The target was the bacterial IS66 family insertion sequence element accessory protein TnpB, or possibly one domain of it.

Target sequence: MMLIPDLKKTALFIRPGITDMRKQIIGLSCLVQKELESDPFASCLFLFCNRQKRILKALWWDRNGFCLWQKRLEKDRFPWPSGEGEARQISVEELKMLLSGIDFWKAHKTLDYRSV

The starting design was an 80-residue minibinder: NKERRKRLRREALERLLEEVKKRGDEEVARILEEMLASGDARKGFADMVEALQARGISEDKILEALNIYGRFYQEVVKEQ

Co-folded model of the target and the binder:
Amino acid sequence: MMLIPDLKKTALFIRPGITDMRKQIIGLSCLVQKELESDPFASCLFLFCNRQKRILKALWWDRNGFCLWQKRLEKDRFPWPSGEGEARQISVEELKMLLSGIDFWKAHKTLDYRSV
Amino acid sequence: NKERRKRLRREALERLLEEVKKRGDEEVARILEEMLASGDARKGFADMVEALQARGISEDKILEALNIYGRFYQEVVKEQ
Repeated sequence: MMLIPDLKKTALFIRPGITDMRKQIIGLSCLVQKELESDPFASCLFLFCNRQKRILKALWWDRNGFCLWQKRLEKDRFPWPSGEGEARQISVEELKMLLSGIDFWKAHKTLDYRSV
Repeated sequence: NKERRKRLRREALERLLEEVKKRGDEEVARILEEMLASGDARKGFADMVEALQARGISEDKILEALNIYGRFYQEVVKEQ
């Protein structure tokens, strides 16, 4: 068993905004189906973040069960996209930037602002 | 494809019900039977979880049912 899935074969999705981190495997998997309208059993990894942006959880199905990975920051915050909406697909490079504190989301907001 | 997804969900739930009966968990089996008898083919595993939670089924048993459902759903999808 791998500790994390093969990212070359796994679609990466982020839920924008705040997720209640009291949710574990059951709660997060239901959230994927109901709120993100996605298949939690597919070859996908889903990412969630709390209000303080200090806790990240990743959920994926691995053959015979769900895996749940958690990272908690001591001081810093994850640069997590705010707002509403459905799951957003990201690349492995975007995930690396997110985990390194690089806020790539601002480019998207700038483009939306200019279209007004 | 909407009809296909409904068929796959129902097949996976039916397999879960049979497994739950085999394991002797009569309370979970009865709840699943009620859900399947409702005739709402749109119901999937999240609706199952809600039904089990509403009846006070333990988180351990709900997680067990979820994992068994996930295995069966994966099998049903591959058979198609």

The site on the target comprised a helical face (I25, I26, S29, C30, Q33, K34), a loop from D39 to A42, and a strand-and-loop region containing W61 and R63 to F66. The binder met it mainly through helices 4 and 5. All structures and binding effects reported here were predicted by computation, and none was measured in a laboratory. Every design was made by mutating the best binder so far, the incumbent, and was compared with it.

The first design carried E59D, L63Y and Y73R in helix 5. Binder L63 had packed on target I25 and I26, while E59 grazed target I26 and Y73 grazed target D39 and F41. Predicted binding was judged about equivalent, and the starting design remained the incumbent. Y63 kept the leucine's partners, D59 packed on I26, and R73 lay against F41 and formed a salt bridge with D39. That charge pair may have been too exposed to add much.

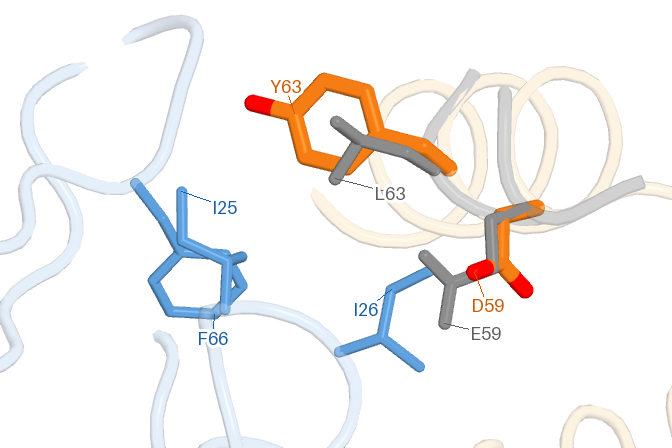
L63Y and E59D beside target I25, I26 and F66, with old side chains in gray, new ones in orange and target residues in blue. Only one of the repeated predictions is pictured each time, with dashes for its possible hydrogen bonds; the text counts only contacts that most of the models share.

The next design combined I62V, E64R and Q74K, also in helix 5. Binder I62 had rested on target I26, E64 had no stable contact, and Q74 had touched target W61 and hydrogen-bonded to the F41 backbone. Modelled binding rose, and this design became the incumbent. V62 still met I26, and R64 made no stable contact. K74 kept the hydrogen bond but packed on F41 instead of W61, as binder Y73 now also did. Fuller coverage of that aromatic ring plausibly helped, although no mutation was isolated.

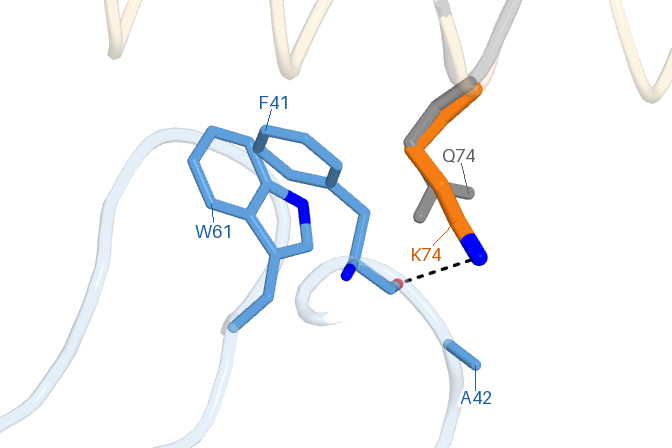
Q74K with target F41, A42 and W61.

D47Q, L66H and R71K followed. Binder D47, in helix 4, had formed a salt bridge with target K34. In helix 5, L66 had packed on target I26 and F66, and R71 on target W61 and N64. Binding was expected to decrease sharply, and no reliable complex emerged. A polar histidine between hydrophobic target residues was a plausible cause.

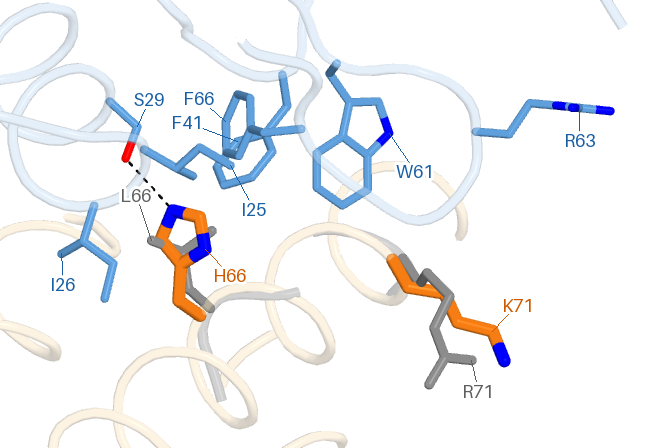
L66H and R71K with target I25, I26, S29, F41, W61, R63 and F66.

A46V, L63I and L66N altered both helices. Binder A46 had sat against target C30, Q33 and K34, with a backbone hydrogen bond to Q33, while the leucines covered target I25, I26 and F66. The predicted effect on affinity was strongly detrimental. V46 kept its neighbors but lost the hydrogen bond, and I63 and N66 reached only I26. Binder K43 gained a backbone hydrogen bond to Q33, and the D47 salt bridge disappeared. Uncovering I25 and F66 probably contributed to the decline.

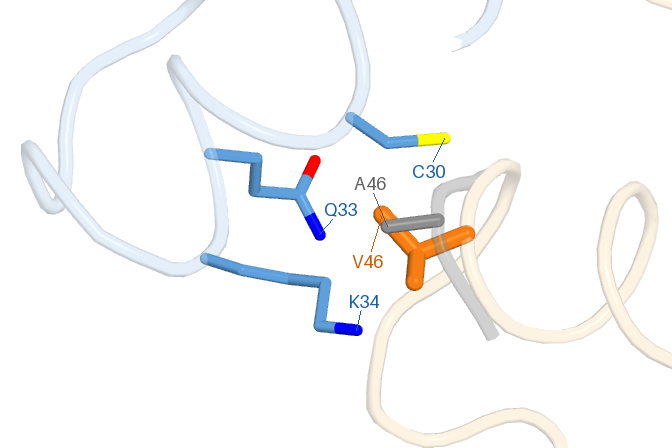
A46V with target C30, Q33 and K34.

Another design introduced F45L, E59L and R71P. Binder F45, in helix 4, had spanned target S29, C30, Q33, P40 and F41; E59 had skimmed target I26, and R71 had lain on target W61 and N64. Predicted affinity fell steeply. L45 packed only on S29 and F41, adding a backbone hydrogen bond to Q33. L59 stayed marginal, P71 retained only W61, and binder L63 lost target I25. Proline, which lacks the backbone NH used in helical hydrogen bonding, may have distorted helix 5.

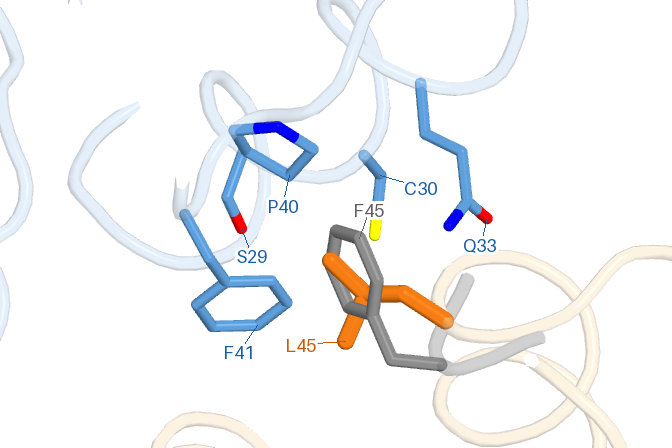
F45L with target S29, C30, Q33, P40 and F41.

E59Q, L63I and Y69K all lay in helix 5, where E59 had brushed target I26, L63 had covered target I25 and I26, and Y69 had packed on target F41. Predicted binding was judged far worse, with no dependable binding position. Lysine removed an aromatic partner from F41, and isoleucine, branched close to the backbone, may have fitted position 63 poorly.

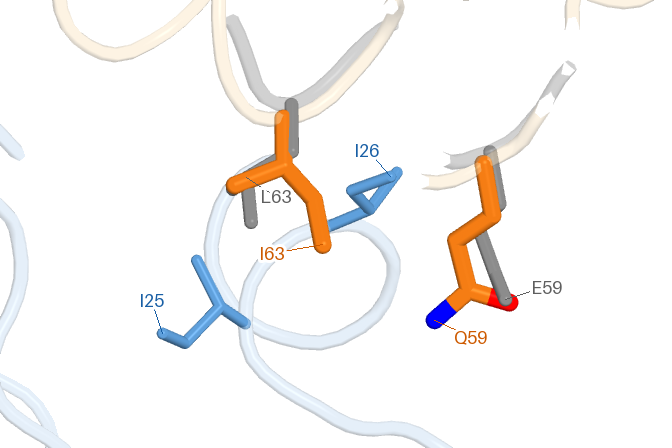
L63I and E59Q with target I25 and I26.

F45M, A46G and L66R replaced binder residues that had covered the target's helical face, F41 and F66. Modelled binding dropped greatly, and the binder could not be placed with confidence. Arginine presumably brought charge into a hydrophobic patch, while glycine removed a packing methyl group and could have loosened helix 4.

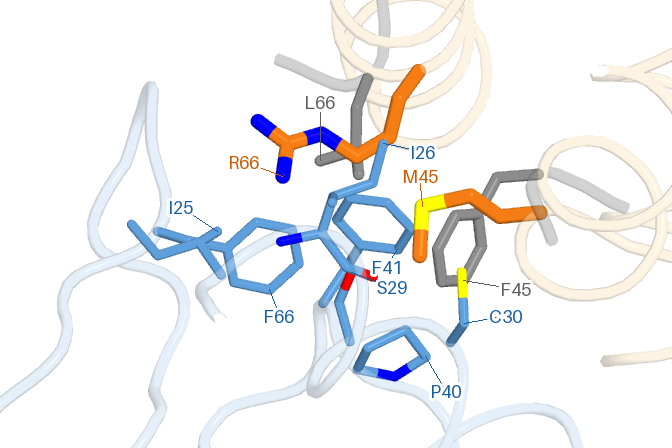
F45M and L66R with target I25, I26, S29, C30, P40, F41 and F66.

F45K, Y69W and G70K came next. Binder F45 and Y69 had both packed on target F41, and G70, in helix 5, had lightly touched target F41 and W61. Binding was expected to decrease severely, and the predicted arrangement was unreliable. Charge and added bulk around F41 were likely obstacles, particularly where glycine had needed no room for a side chain.

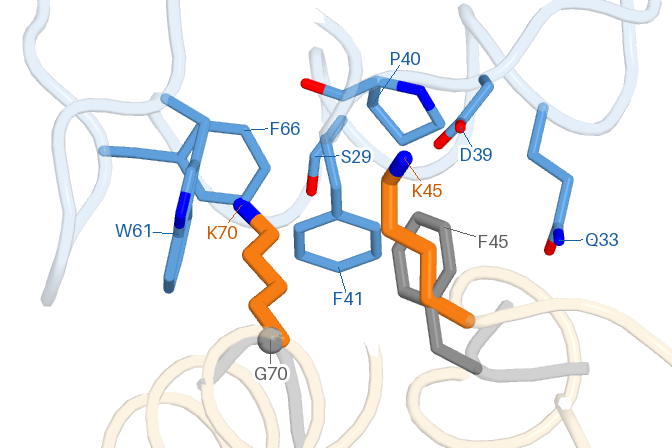
F45K and G70K, with the variant overlaid on the earlier design's pose, beside target S29, Q33, D39, P40, F41, W61 and F66.

D47Q, V49I and Y69L changed the binder's partners for target K34, C30 and F41, respectively. The computed effect on affinity was highly detrimental. Q47 had no lasting contact, whereas I49 and L69 kept their predecessors' partners. Binder K74 gained target W61, and L63 lost target I25. These shifts suggested that even similar hydrophobic side chains could unseat the helices.

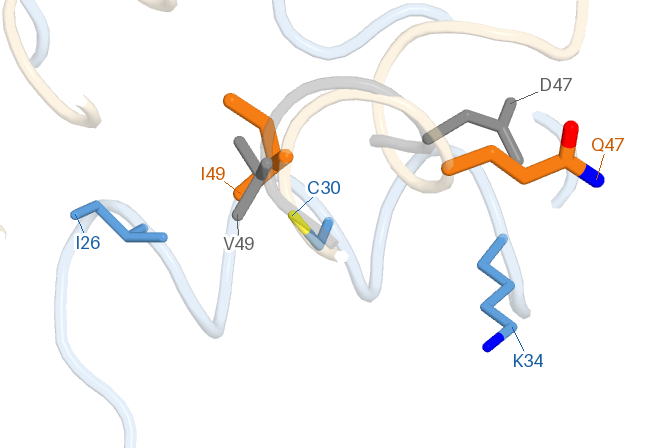
V49I and D47Q with target I26, C30 and K34.

A further design contained F45P, A51R and Y73K. Binder F45 had bridged the target helix and the F41 loop, A51 in helix 4 had no stable contact, and Y73 had packed on target F41. Predicted affinity stayed roughly level, and the incumbent was retained. P45 met only target Q33 and F41, R51 remained free, and K73 packed on F41 while pairing with target D39. Binder K43 gained a backbone hydrogen bond to Q33, but R71 lost target N64 and K74 stopped packing on F41. Proline was probably tolerated because position 45 began helix 4.

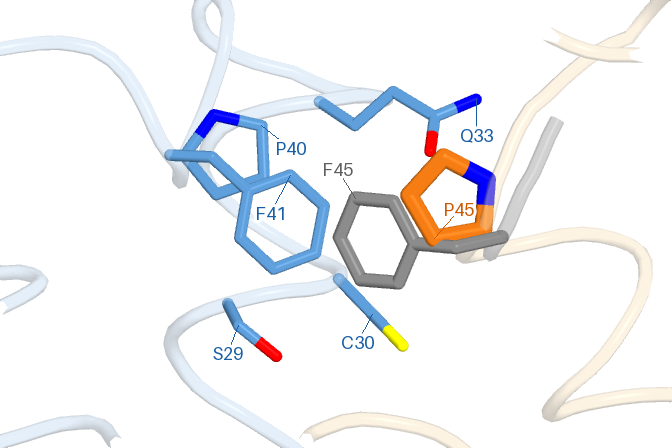
F45P with target S29, C30, Q33, P40 and F41.

G44F, V49H and N67L were then examined. Binder G44, in the loop before helix 4, had grazed target Q33, V49 had packed on target C30, and N67 in helix 5 had skimmed target W61 and N64 to F66. Predicted binding was judged much worse. F44 and L67 stayed peripheral, and H49 touched both C30 and target I26. The D47 salt bridge and the contact of binder R71 with target N64 were lost. A strained loop or a partly buried histidine could have been responsible.

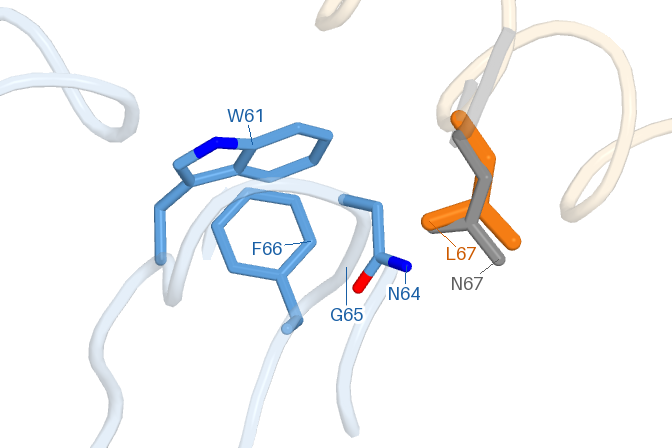
N67L with target W61, N64, G65 and F66.

D47W, Q53W and Y69M replaced the salt-bridge partner of target K34, a helix 4 residue just touching target I26, and the tyrosine on target F41. Modelled binding dropped substantially. W53 packed on I26, but W47 only brushed target Q33 and M69 made no stable contact. Binder F45 lost target S29 and C30, and L63 lost target I25. The bulky tryptophans may have displaced helix 4 while methionine failed to hold F41.

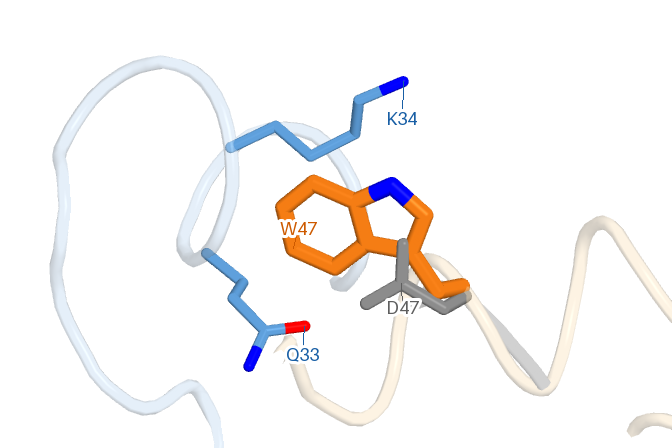
D47W with target Q33 and K34.

R5I, F45L and A51R formed the next set. Binder R5, in helix 1, and A51 had no stable target contacts, whereas F45 had reached from target S29 to F41. Binding was expected to increase, and the design became the incumbent. L45 packed on S29 and F41 and made a backbone hydrogen bond to target Q33. I5 and R51 stayed off the target, and the D47 salt bridge was lost, so the contacts did not readily explain the gain. The earlier decline with F45L now seemed attributable to E59L or R71P.

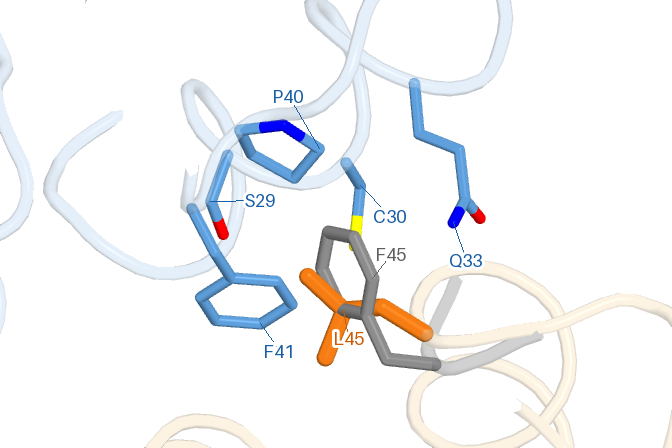
F45L with target S29, C30, Q33, P40 and F41.

K43Q, D47M and R71I were added to that design. Binder K43, in helix 3, had grazed target Q33, D47 now had no stable partner, and R71 had packed on target W61 and N64. The predicted effect on affinity was beneficial, giving a new incumbent. Q43 made a backbone hydrogen bond to Q33, M47 stayed free, and I71 kept the arginine's partners. Binder L45 extended onto target C30, Q33 and P40. Closer seating of helix 4 and a nonpolar neighbor for W61 may both have helped.

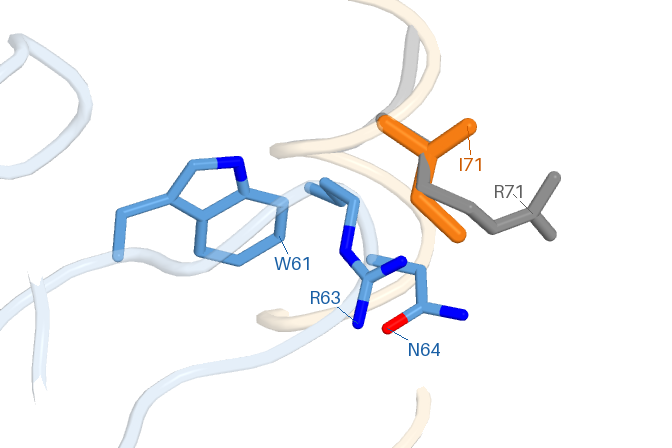
R71I with target W61, R63 and N64.

L45N, E59G and G70E altered the leucine now spanning the target helix and the F41 loop, together with light contacts on target I26, F41 and W61. Predicted affinity fell drastically, and no credible complex was obtained. Asparagine and glutamate probably placed polar groups against nonpolar surface, and glycine may have weakened helix 5.

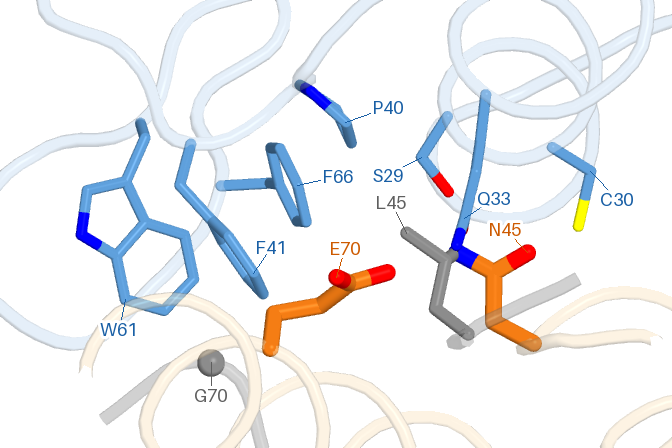
L45N and G70E with target S29, C30, Q33, P40, F41, W61 and F66.

R9N and V20A in helix 1 were combined with L45P. Binder R9 had skimmed target Q33, V20 had no stable contact, and L45 had packed broadly and hydrogen-bonded to Q33 through its backbone. Predicted binding was judged about equivalent, leaving the incumbent in place. N9 and A20 lay off the target. P45 lost the hydrogen bond and met only Q33 and target F41, while binder L66 gained F41, perhaps in compensation.

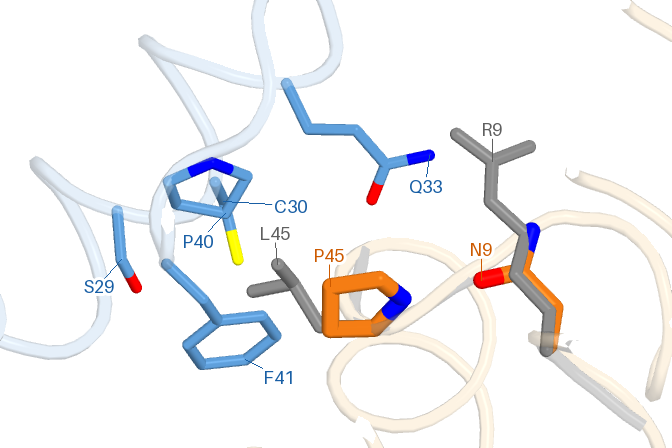
L45P and R9N with target S29, C30, Q33, P40 and F41.

L63W, L66M and Y69F changed helix 5 residues that had packed, respectively, on target I25 and I26, on I26 and F66, and on F41. Modelled binding dropped markedly. The replacements kept those partners and M66 added I25, but binder L45 lost target C30, Q33 and P40. Extra bulk on helix 5 may have levered helix 4 away, although loss of the tyrosine hydroxyl could also have mattered.

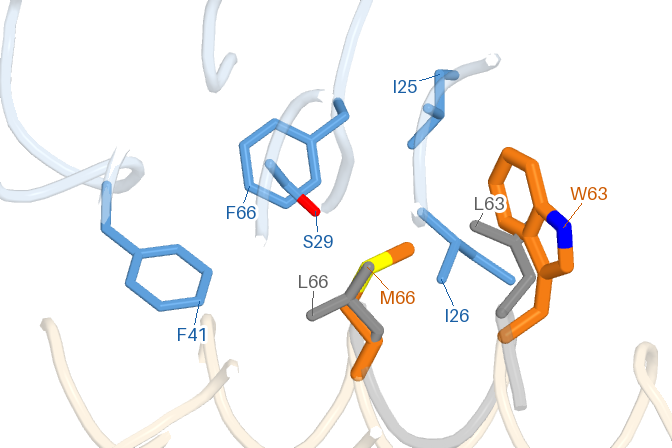
L66M and L63W with target I25, I26, S29, F41 and F66.

The best design overall carried R5I, K43Q, F45L, D47M, A51R, I62V, E64R, R71I and Q74K. It was predicted to bind far better than the starting design, with a confidently modelled interface.

Final sequence: NKERIKRLRREALERLLEEVKKRGDEEVARILEEMLASGDARQGLAMMVERLQARGISEDKVLRALNIYGIFYKEVVKEQ

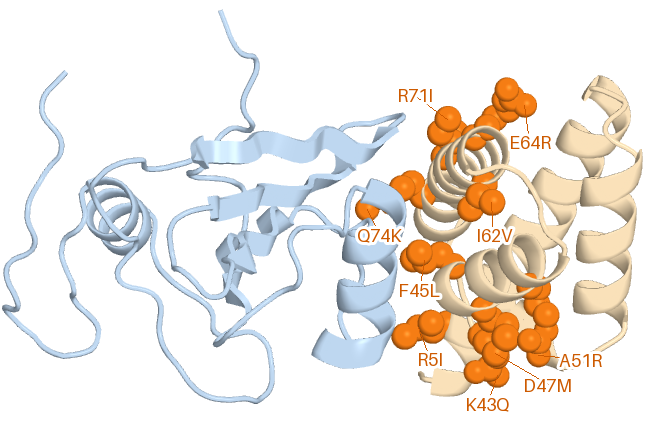
The whole final complex, with the target in pale blue, the binder in pale orange and side chains differing from the start as orange spheres.

For this target, the predictions favored a closely fitted hydrophobic face with hydrogen bonds at its edges. Against the target helix, they favored binder L45, small A46 and V49, and a backbone at positions 43, 45 and 46 placed to hydrogen-bond with target Q33. Position 45 also accommodated phenylalanine or proline. On helix 5, they favored aliphatic V62, L63 and L66 over target I25, I26 and F66, aromatic Y69 and Y73 on target F41, and nonpolar I71 on target W61. Binder N67 and K74 supplied polar side chains for hydrogen bonds to the target backbone at F66 and F41, respectively.

Salt bridges appeared secondary: the one to target K34 was dispensable, and designs adding one to D39 showed no net gain. Every design that replaced binder L66 or Y69 fared far worse, as did those with polar residues at 45, larger residues at 49 or 70, or proline at 71. Because mutations always came in groups, these were patterns rather than isolated effects, but the predictions favored keeping charge, excess bulk and mid-helix proline out of the packed face.